Mutations in a minibinder against a mycothiol-dependent maleylpyruvate isomerase domain

The target, a mycothiol-dependent maleylpyruvate isomerase metal-binding domain-containing protein from Actinomycetota: MSDVLYHYQRVSEGFGSRLLALKPGQLSLPTPCSDWDVRNLVVHVIDTHWRVASMPEREADPAGDLMSQWSDATAAVQTALADPETSATLVGGMFGERSFASLVDSLLSADTLFHTWDLARATSQGEELDKEAVTRALAYLTPLDEAIRRPGGFGPKIDSAPGADIQTRFLNFGGRAV

The starting design, a 65-residue minibinder: DAAEDFKEMAEELREEIKELRKNSGNGSRKTRRRLFALQVALYLLRLFFPDWSNDDDDDEARRRR

The two are predicted to dock like this:
């Protein structure tokens, strides 16, 4: 099993555990993403993983079983990561050669981690993220700081207090007040 | 400027996707994997950098944070 596949499984299990633990009625709660209630946030995350799994015609059904759909989407991403030729396929880039696996391990993982916290905060669940995953995601995002602050992207980052732990620094980087 | 670098990368990805699609009628497995990976890269860049130039209704996604 590749390191990226292992990392993806941990990140997706984090989101999945919060999704599985949702209580009746929580789907309409607001989230830290002001445009989304819990249902909309979950649908967005499922759709993002479908797009990475090469299923652009698949859309999450907001009225359907969200956990089942999450399981299907993550299984598809894992299948793509498990194929050595697909996983190693290069996309090119000015910052060196990036593979499909590298994109999953950086951008997809970072997006999923932010929204795992958003979901946990919105539904009063445990907010602790996988520390190793957060460390890797912040390392990938740090050089992109200015680029992601454009309209439609992340809001201004929040300066972390001296001595803040890695998760607080990650969330603050993404404009989340902790 | 990192934002301009990612915008140029997205444009390069779009152009390469067009070229691969033009040639993919007899596409090998390798060509299909390349097309797949480029489409994923473009989608993830749009997710993080939504204000770069785009020729369709991706503006909807661009307005989320």
């Amino acid at each position: 099993m590749s390191d990226v596949l292992y990392h993806y499984q941990r990140v997706s299990e984090g989101f999945g555990s919060r999704l599985l633990a949702l209580k009746p009625g929580q789907l309409s709660l607001p989230t830290p993403c002001s445009d989304w209630d819990v249902r909309n946030l979950v649908v967005h995350v499922i759709d993002t993983h479908w797009r990475v799994a090469s299923m652009p015609e698949r859309e999450a059904d907001p009225a359907g079983d969200l956990m089942s759909q999450w399981s299907d989407a993550t299984a598809a991403v894992q299948t793509a990561l498990a194929d050595p030729e697909t996983s190693a396929t290069l996309v090119g880039g000015m910052f060196g050669e990036r593979s499909f696996a590298s994109l999953v391990d950086s951008l997809l993982s970072a997006d999923t981690l932010f929204h795992t916290w958003d979901l946990a905060r919105a539904t009063s669940q445990g907010e602790e993220l996988d520390k190793e995953a957060v460390t890797r995601a912040l390392a990938y995002l740090t050089p992109l700081d200015e680029a992601i602050r454009r309209p439609g992207g992340f809001g201004p980052k929040i300066d972390s207090a001296p001595g803040a732990d890695i998760q607080t620094r990650f969330l603050n980087f993404g404009g989340r007040a902790v | 400027d990192a934002a301009e670098d990612f915008k140029e990368m997205a444009e390069e990805l779009r152009e390469e996707i067009k070229e691969l699609r033009k040639n993919s009628g007899n596409g090998s497995r390798k060509t299909r994997r390349r097309l797949f990976a480029l489409q994923v890269a473009l989608y993830l860049l749009r997710l993080f950098f939504p204000d770069w130039s785009n020729d369709d209704d991706d503006d909807e996604a661009r307005r989320r944070r």

The site is a largely hydrophobic surface formed by target V52, F100, L103, L107, L108 and L141, bordered by charged R51, E85 and D111. Two glycine-rich target loops, V91 to F95 and R150 to F154, also contribute. The binder lays its second helix across this surface, while its first helix and terminal loops reach the target loops.

All structures and effects described here come from computed models, not from measurement. Each variant is built on and compared with the baseline, the best design so far.

1. The variant V40Q, L47S, P50L, R63N is a much poorer predicted binder. In the baseline, V40 of the second helix rests against target V52 and F100, L47 against target D111, and loop residue P50 against target G152 and G153; R63 is peripheral. The variant cannot be placed reliably. Making two helix contacts polar may be the cost, but no mutation is isolated.

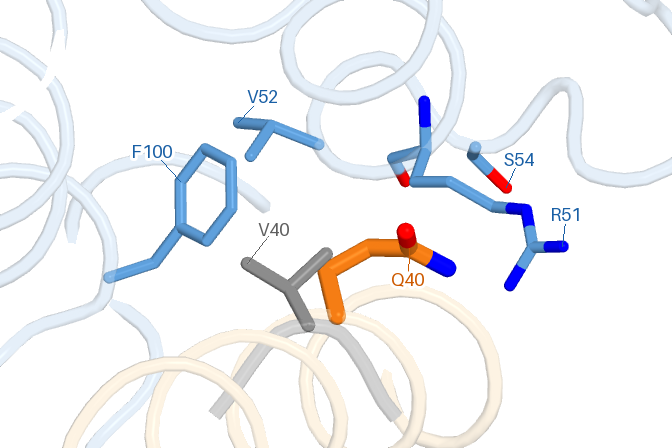
V40Q beside target R51, V52, S54 and F100, with the old side chain in gray, the new one in orange and target residues in blue. The close-ups each come from a single predicted structure, whose polar contacts are dashed; some don't hold up in repeat predictions, and the text doesn't count them.

2. P50Q alone leaves predicted binding about the same. The glutamine gives up proline's contact with the two target glycines and only grazes target R150. Binder D1 also loses its salt bridge to R150, while binder E12 gains contact with target M94. The proline appears dispensable, and the baseline stands.

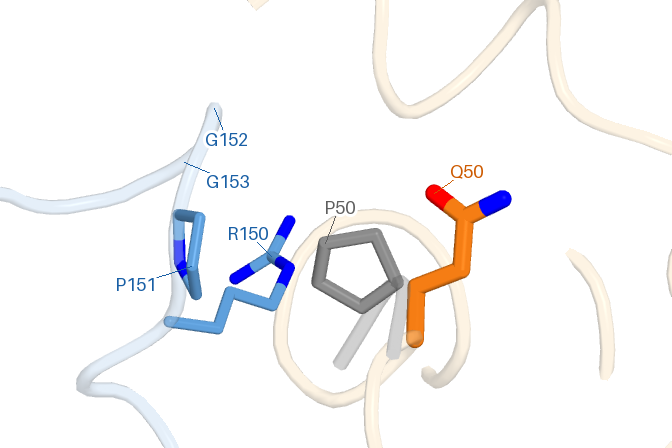
P50Q with target R150, P151, G152 and G153.

3. R34L with L44I gives a poorer predicted binder, with no dependable pose. Both lie in the second helix, where R34 hydrogen bonds to the backbone of target L90 and L44 sits among target V52, L103, L107 and L108. A leucine side chain cannot make that hydrogen bond, and isoleucine, branched close to the backbone, may fit the pocket less well. Either could be responsible.

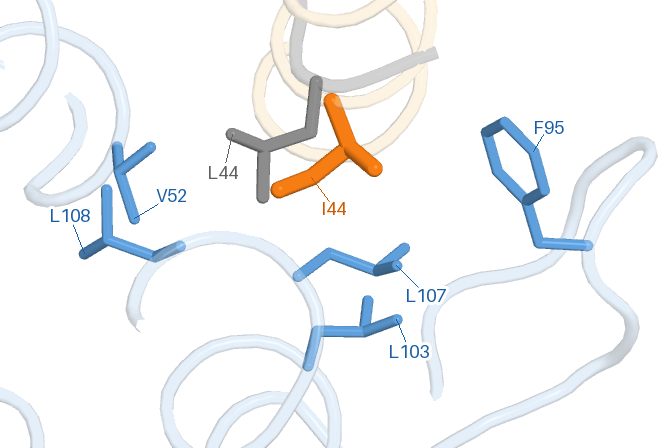
L44I with target V52, F95, L103, L107 and L108.

4. Combining F36I, A37V, L44D and D51S produces a much poorer predicted binder whose position is uncertain. In the baseline, F36 covers target A53, S54, T86 and F100, A37 meets target T89, and loop residue D51 touches target R150. L44D is a natural suspect, since burying a carboxylate among leucines is costly, though the other mutations may contribute.

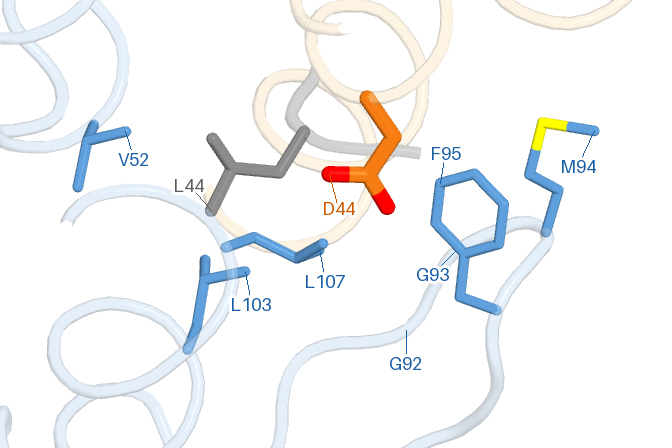
L44D with target V52, F95, L103 and L107.

5. L38V makes a predicted binder on a par with the baseline. This second-helix residue touches target V91 as either leucine or valine, so the shorter hydrophobic side chain seems sufficient. It offers no gain and is not kept.

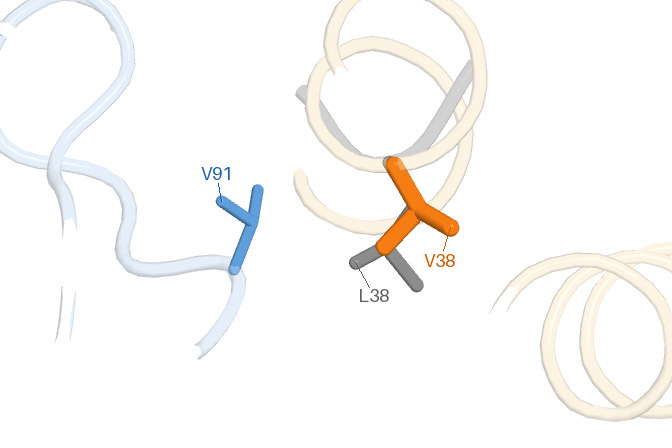
L38V with target V91.

6. With F48L and R62L, predicted binding hardly changes. F48, late in the second helix, reaches target L107, D111, L141 and F154, whereas leucine reaches only L107 and D111. Tail residue 62 loses a marginal contact. The pose shifts, bringing binder F6 to target I148 and binder A41 to target L103, which may offset the losses. Neither mutation is kept.

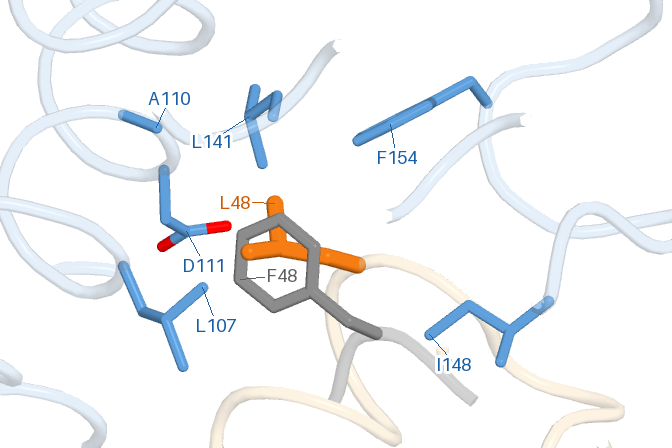
F48L with target L107, D111, L141 and F154.

7. The pair M9E and A41P yields a much poorer predicted binder that finds no reliable placement. M9, in the first helix, lies against target F95, and A41, in the second, against target V91. Glutamate brings charge to a hydrophobic contact, and proline interrupts backbone hydrogen bonding in the main binding helix. Their effects cannot be separated.

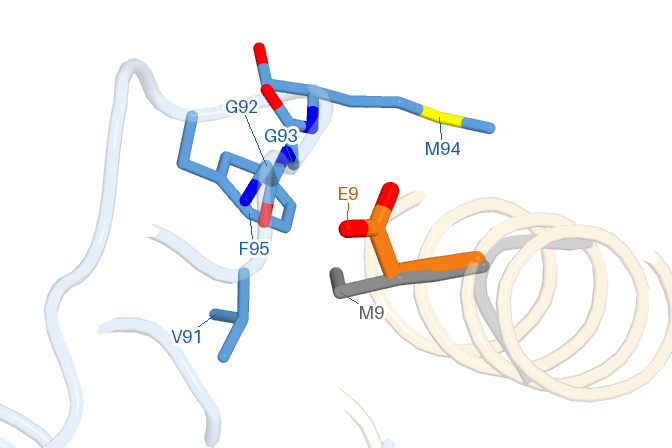
M9E with target V91 to F95, the variant laid onto the earlier design's pose.

8. R33N, L44F, L47P and R65K together make a much poorer predicted binder, again without a trustworthy pose. Asparagine lacks the charge for R33's salt bridges to target D83 and E85, and proline at 47 probably distorts the helix beside target D111. R65 is a marginal tail contact. These changes obscure how phenylalanine itself suits the pocket around binder position 44.

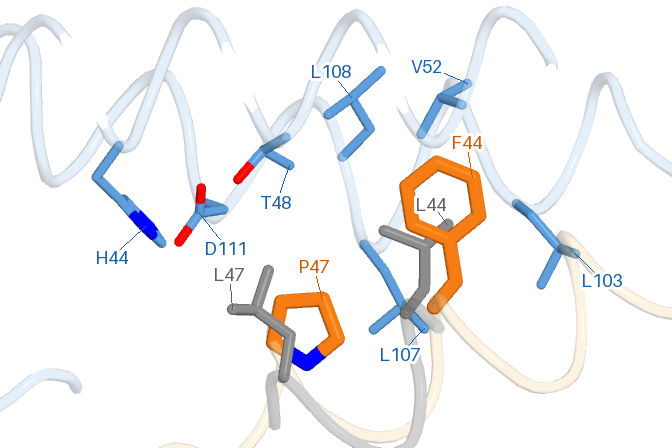
L44F and L47P with target T48, V52, L107 and D111, the variant laid onto the earlier design's pose.

9. A much poorer predicted binder results from Y43R with L44M. In the baseline, Y43 of the second helix hydrogen bonds to target T48 and leans on target R51. Arginine there could be repelled by R51, and flexible methionine may fill the neighboring pocket less snugly than leucine. The variant's placement is too uncertain to check either idea.

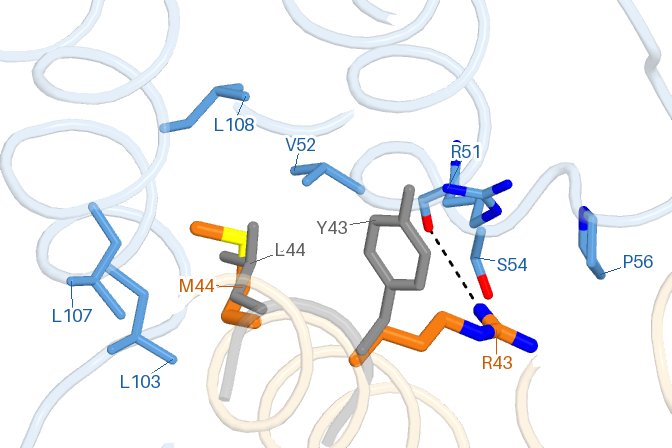
Y43R and L44M with target R51, V52, L103 and L107.

10. The variant F6H, R34K, V40L, D51N is a poorer predicted binder and has no well-defined pose. Histidine is more polar than F6, which sits in the first helix against target F95, L144 and A147. Leucine may crowd the space V40 occupies by target V52 and F100. The mutations at 34 and 51 could also disturb contacts with target L90 and R150.

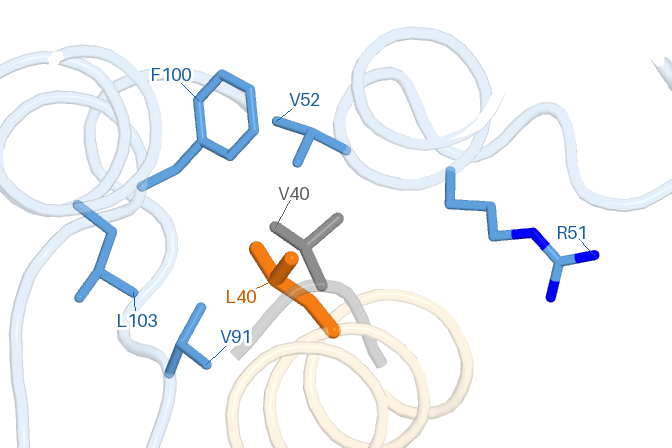
V40L with target V52, V91, F100 and L103.

11. R33N, A37L, Y43S and D51Q also add up to a poorer predicted binder with unresolved placement. The variant removes the charge that pairs with target D83 and E85, adds bulk against target T89, drops the aromatic ring beside target R51, and alters the contact with target R150. No single mutation can be blamed, and the starting design remains the baseline.

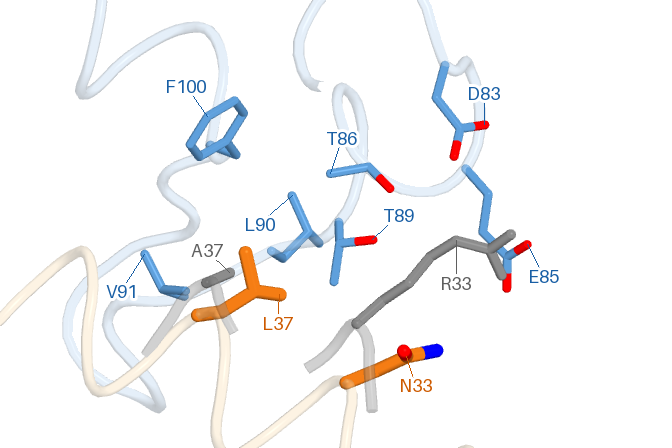
R33N and A37L with target D83, E85, T86 and T89.

12. F48Y gives a better predicted binder and becomes the baseline. The ring keeps its contacts with target L107, D111, L141 and F154, and the residue now hydrogen bonds to the backbone of L107 and D111. The added hydroxyl likely explains the gain, finding polar partners without sacrificing hydrophobic contact. The improvement comes despite the loss of links from binder D1 to target R150 and binder Y43 to target T48.

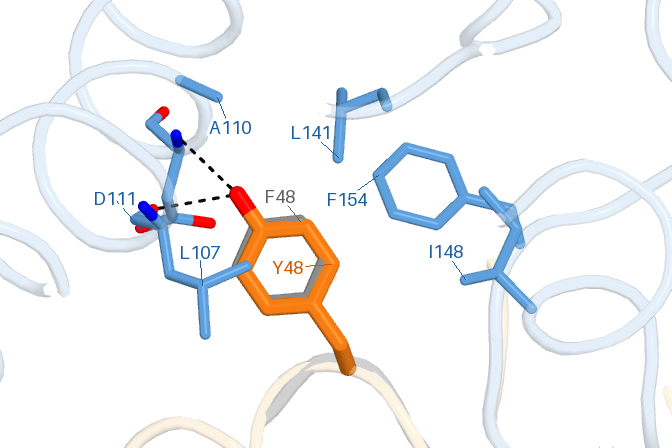
F48Y with target L107, D111, L141 and F154.

13. D1N is neither a better nor a poorer predicted binder. In this baseline the binder's first residue has no persistent contact with the target, and asparagine adds none, so removing the charge appears to matter little. The mutation is set aside.

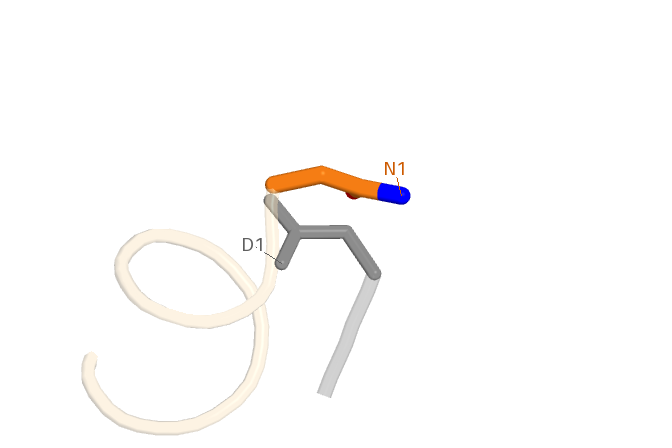
D1N, with no target residue close enough to be drawn.

14. Y43S with R63I is a much better predicted binder, and both mutations are carried forward. Tyrosine lay against target T48 and R51; serine hydrogen bonds to the R51 backbone and touches target V52. Tail residue 63 stays marginal, now brushing target W36. The pose shifts: binder R29 gains a salt bridge to target E85 and binder Q39 hydrogen bonds to target S54, while binder F6 leaves target L144 and A147. The smaller residue at 43 may let the helix settle differently. It is not isolated, however, and its presence in variant 11 suggests that any benefit depends on context.

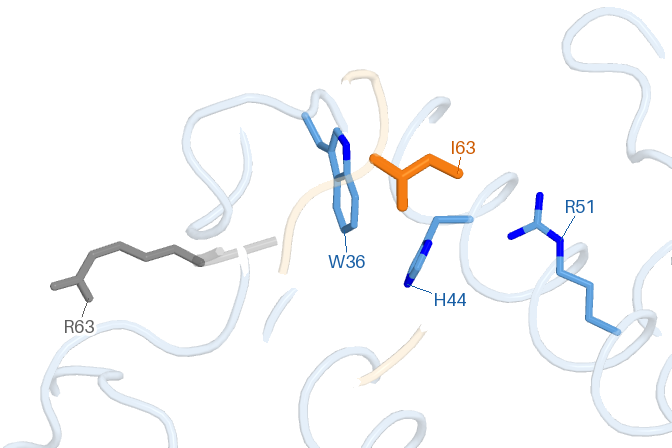
R63I with target W36, H44 and R51, the old binder laid onto the new pose.

15. A2L leaves the design an equivalent predicted binder. Alanine in the N-terminal loop has no lasting contact, whereas leucine reaches target R150. Backbone hydrogen bonds also appear from binder F36 to target S54 and binder R65 to target G153. These additions bring no clear gain, and the baseline is unchanged.

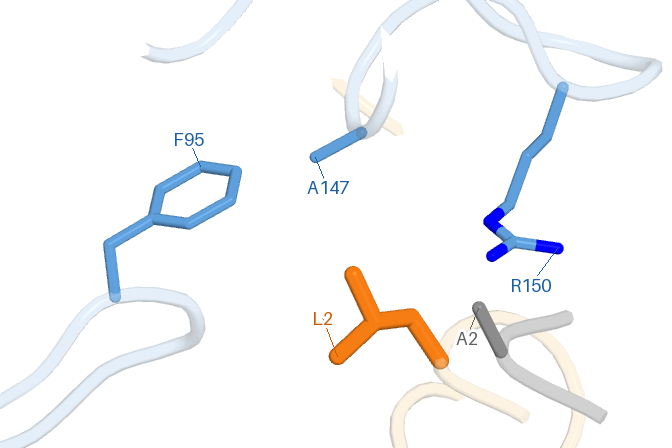
A2L with target F95, A147 and R150.

16. D1N, A2L, F6P and L44F together give a better predicted binder, and all four enter the baseline. Residues 1 and 2 make no stable contact, and proline at the start of the first helix touches target M94 as F6 did. F44 keeps leucine's contacts with target V52, L103 and L107 and adds L108, which leucine no longer reached in the shifted pose. Since D1N and A2L were each neutral earlier, fuller occupation of this pocket is a plausible cause, though F6P may contribute. The same phenylalanine in variant 8 had different companions, including a proline in its own helix.

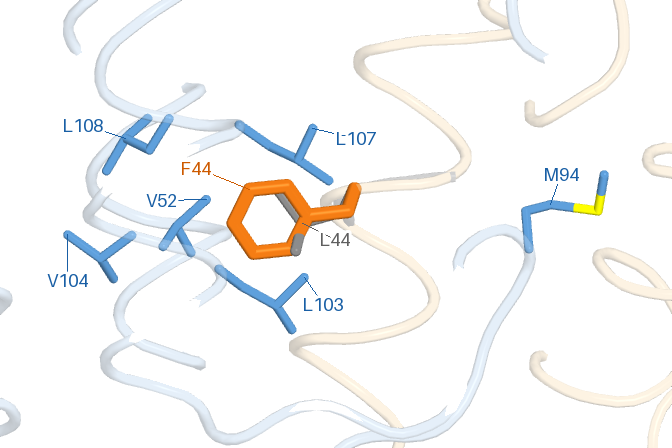
L44F with target V52, L103, L107 and L108.

17. For A3D with Q39R, predicted binding stays level. Arginine at 39, in the second helix, still lies against target S54 and P56 but lacks glutamine's hydrogen bonds to S54. D3 only skims target R150. New contacts from binder L2 to target L144 and R150 may compensate, and neither mutation is retained.

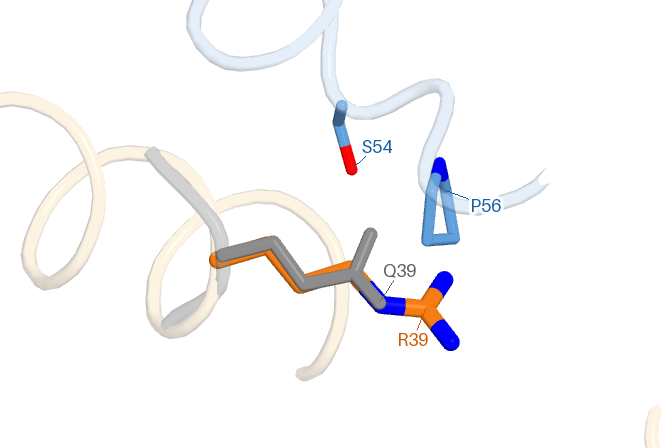
Q39R with target S54 and P56.

18. E4A with G25D is a comparable predicted binder and is not adopted. Loop residue 4 hydrogen bonds to target R150 through its own backbone, which alanine does equally well. Loop residue 25 stays clear of the target as either glycine or aspartate. New backbone bonds from the binder's N-terminus to target G93 and M94 make no evident difference.

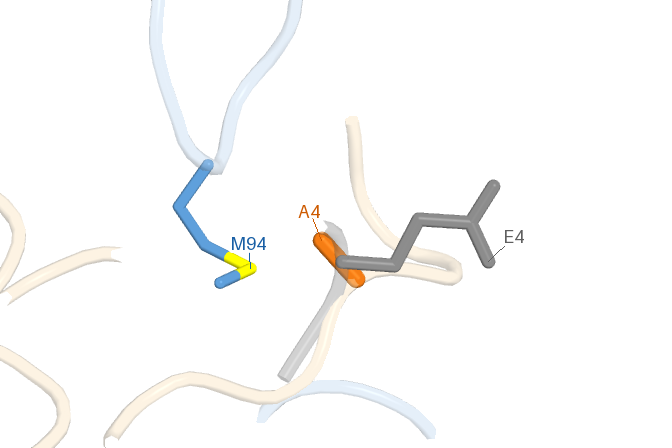
E4A with target M94.

The best design overall is variant 16, which carries D1N, A2L, F6P, Y43S, L44F, F48Y and R63I. It is a much better predicted binder than the starting design, and its interface is modelled with confidence.

Its sequence: NLAEDPKEMAEELREEIKELRKNSGNGSRKTRRRLFALQVALSFLRLYFPDWSNDDDDDEARIRR

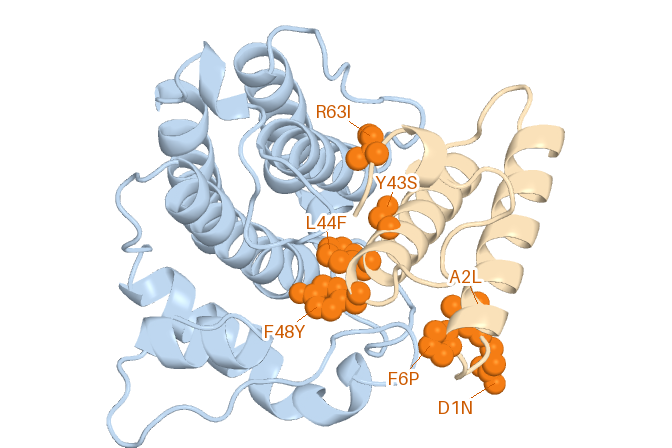
The whole final complex, with the target in pale blue, the binder in pale orange and side chains that differ from the start as orange spheres.

The predictions favor an intact second helix with a hydrophobic face. Binder F36 and V40 cover target F100, and position 44 takes a large nonpolar residue, phenylalanine in the best design, against target V52, L103, L107 and L108. Tyrosine at 48 has the clearest individual support, combining ring contacts to target L141 and F154 with a hydrogen bond to the target L107 backbone. Binder M9 and F49 add nonpolar contact with the target loops around M94 and G152.

At the rim, the favored design has a small polar serine at 43 by the backbone of target R51, and glutamine at 39 by target S54, although arginine is tolerated at 39. Binder R29 and R33 pair with target E85, binder R21 with target E57, and binder D59 and R64 with target R51 and D35 respectively. Binder positions 1 to 4, 25, 38 and 50 accept substitution with little predicted effect.

The predictions argue against proline within the second helix, polar or charged residues at binder positions 9, 40 and 44, arginine at 43, and loss of the positive charge at 33. Each of these was tested only alongside other mutations, so the cautions rest partly on chemical inference.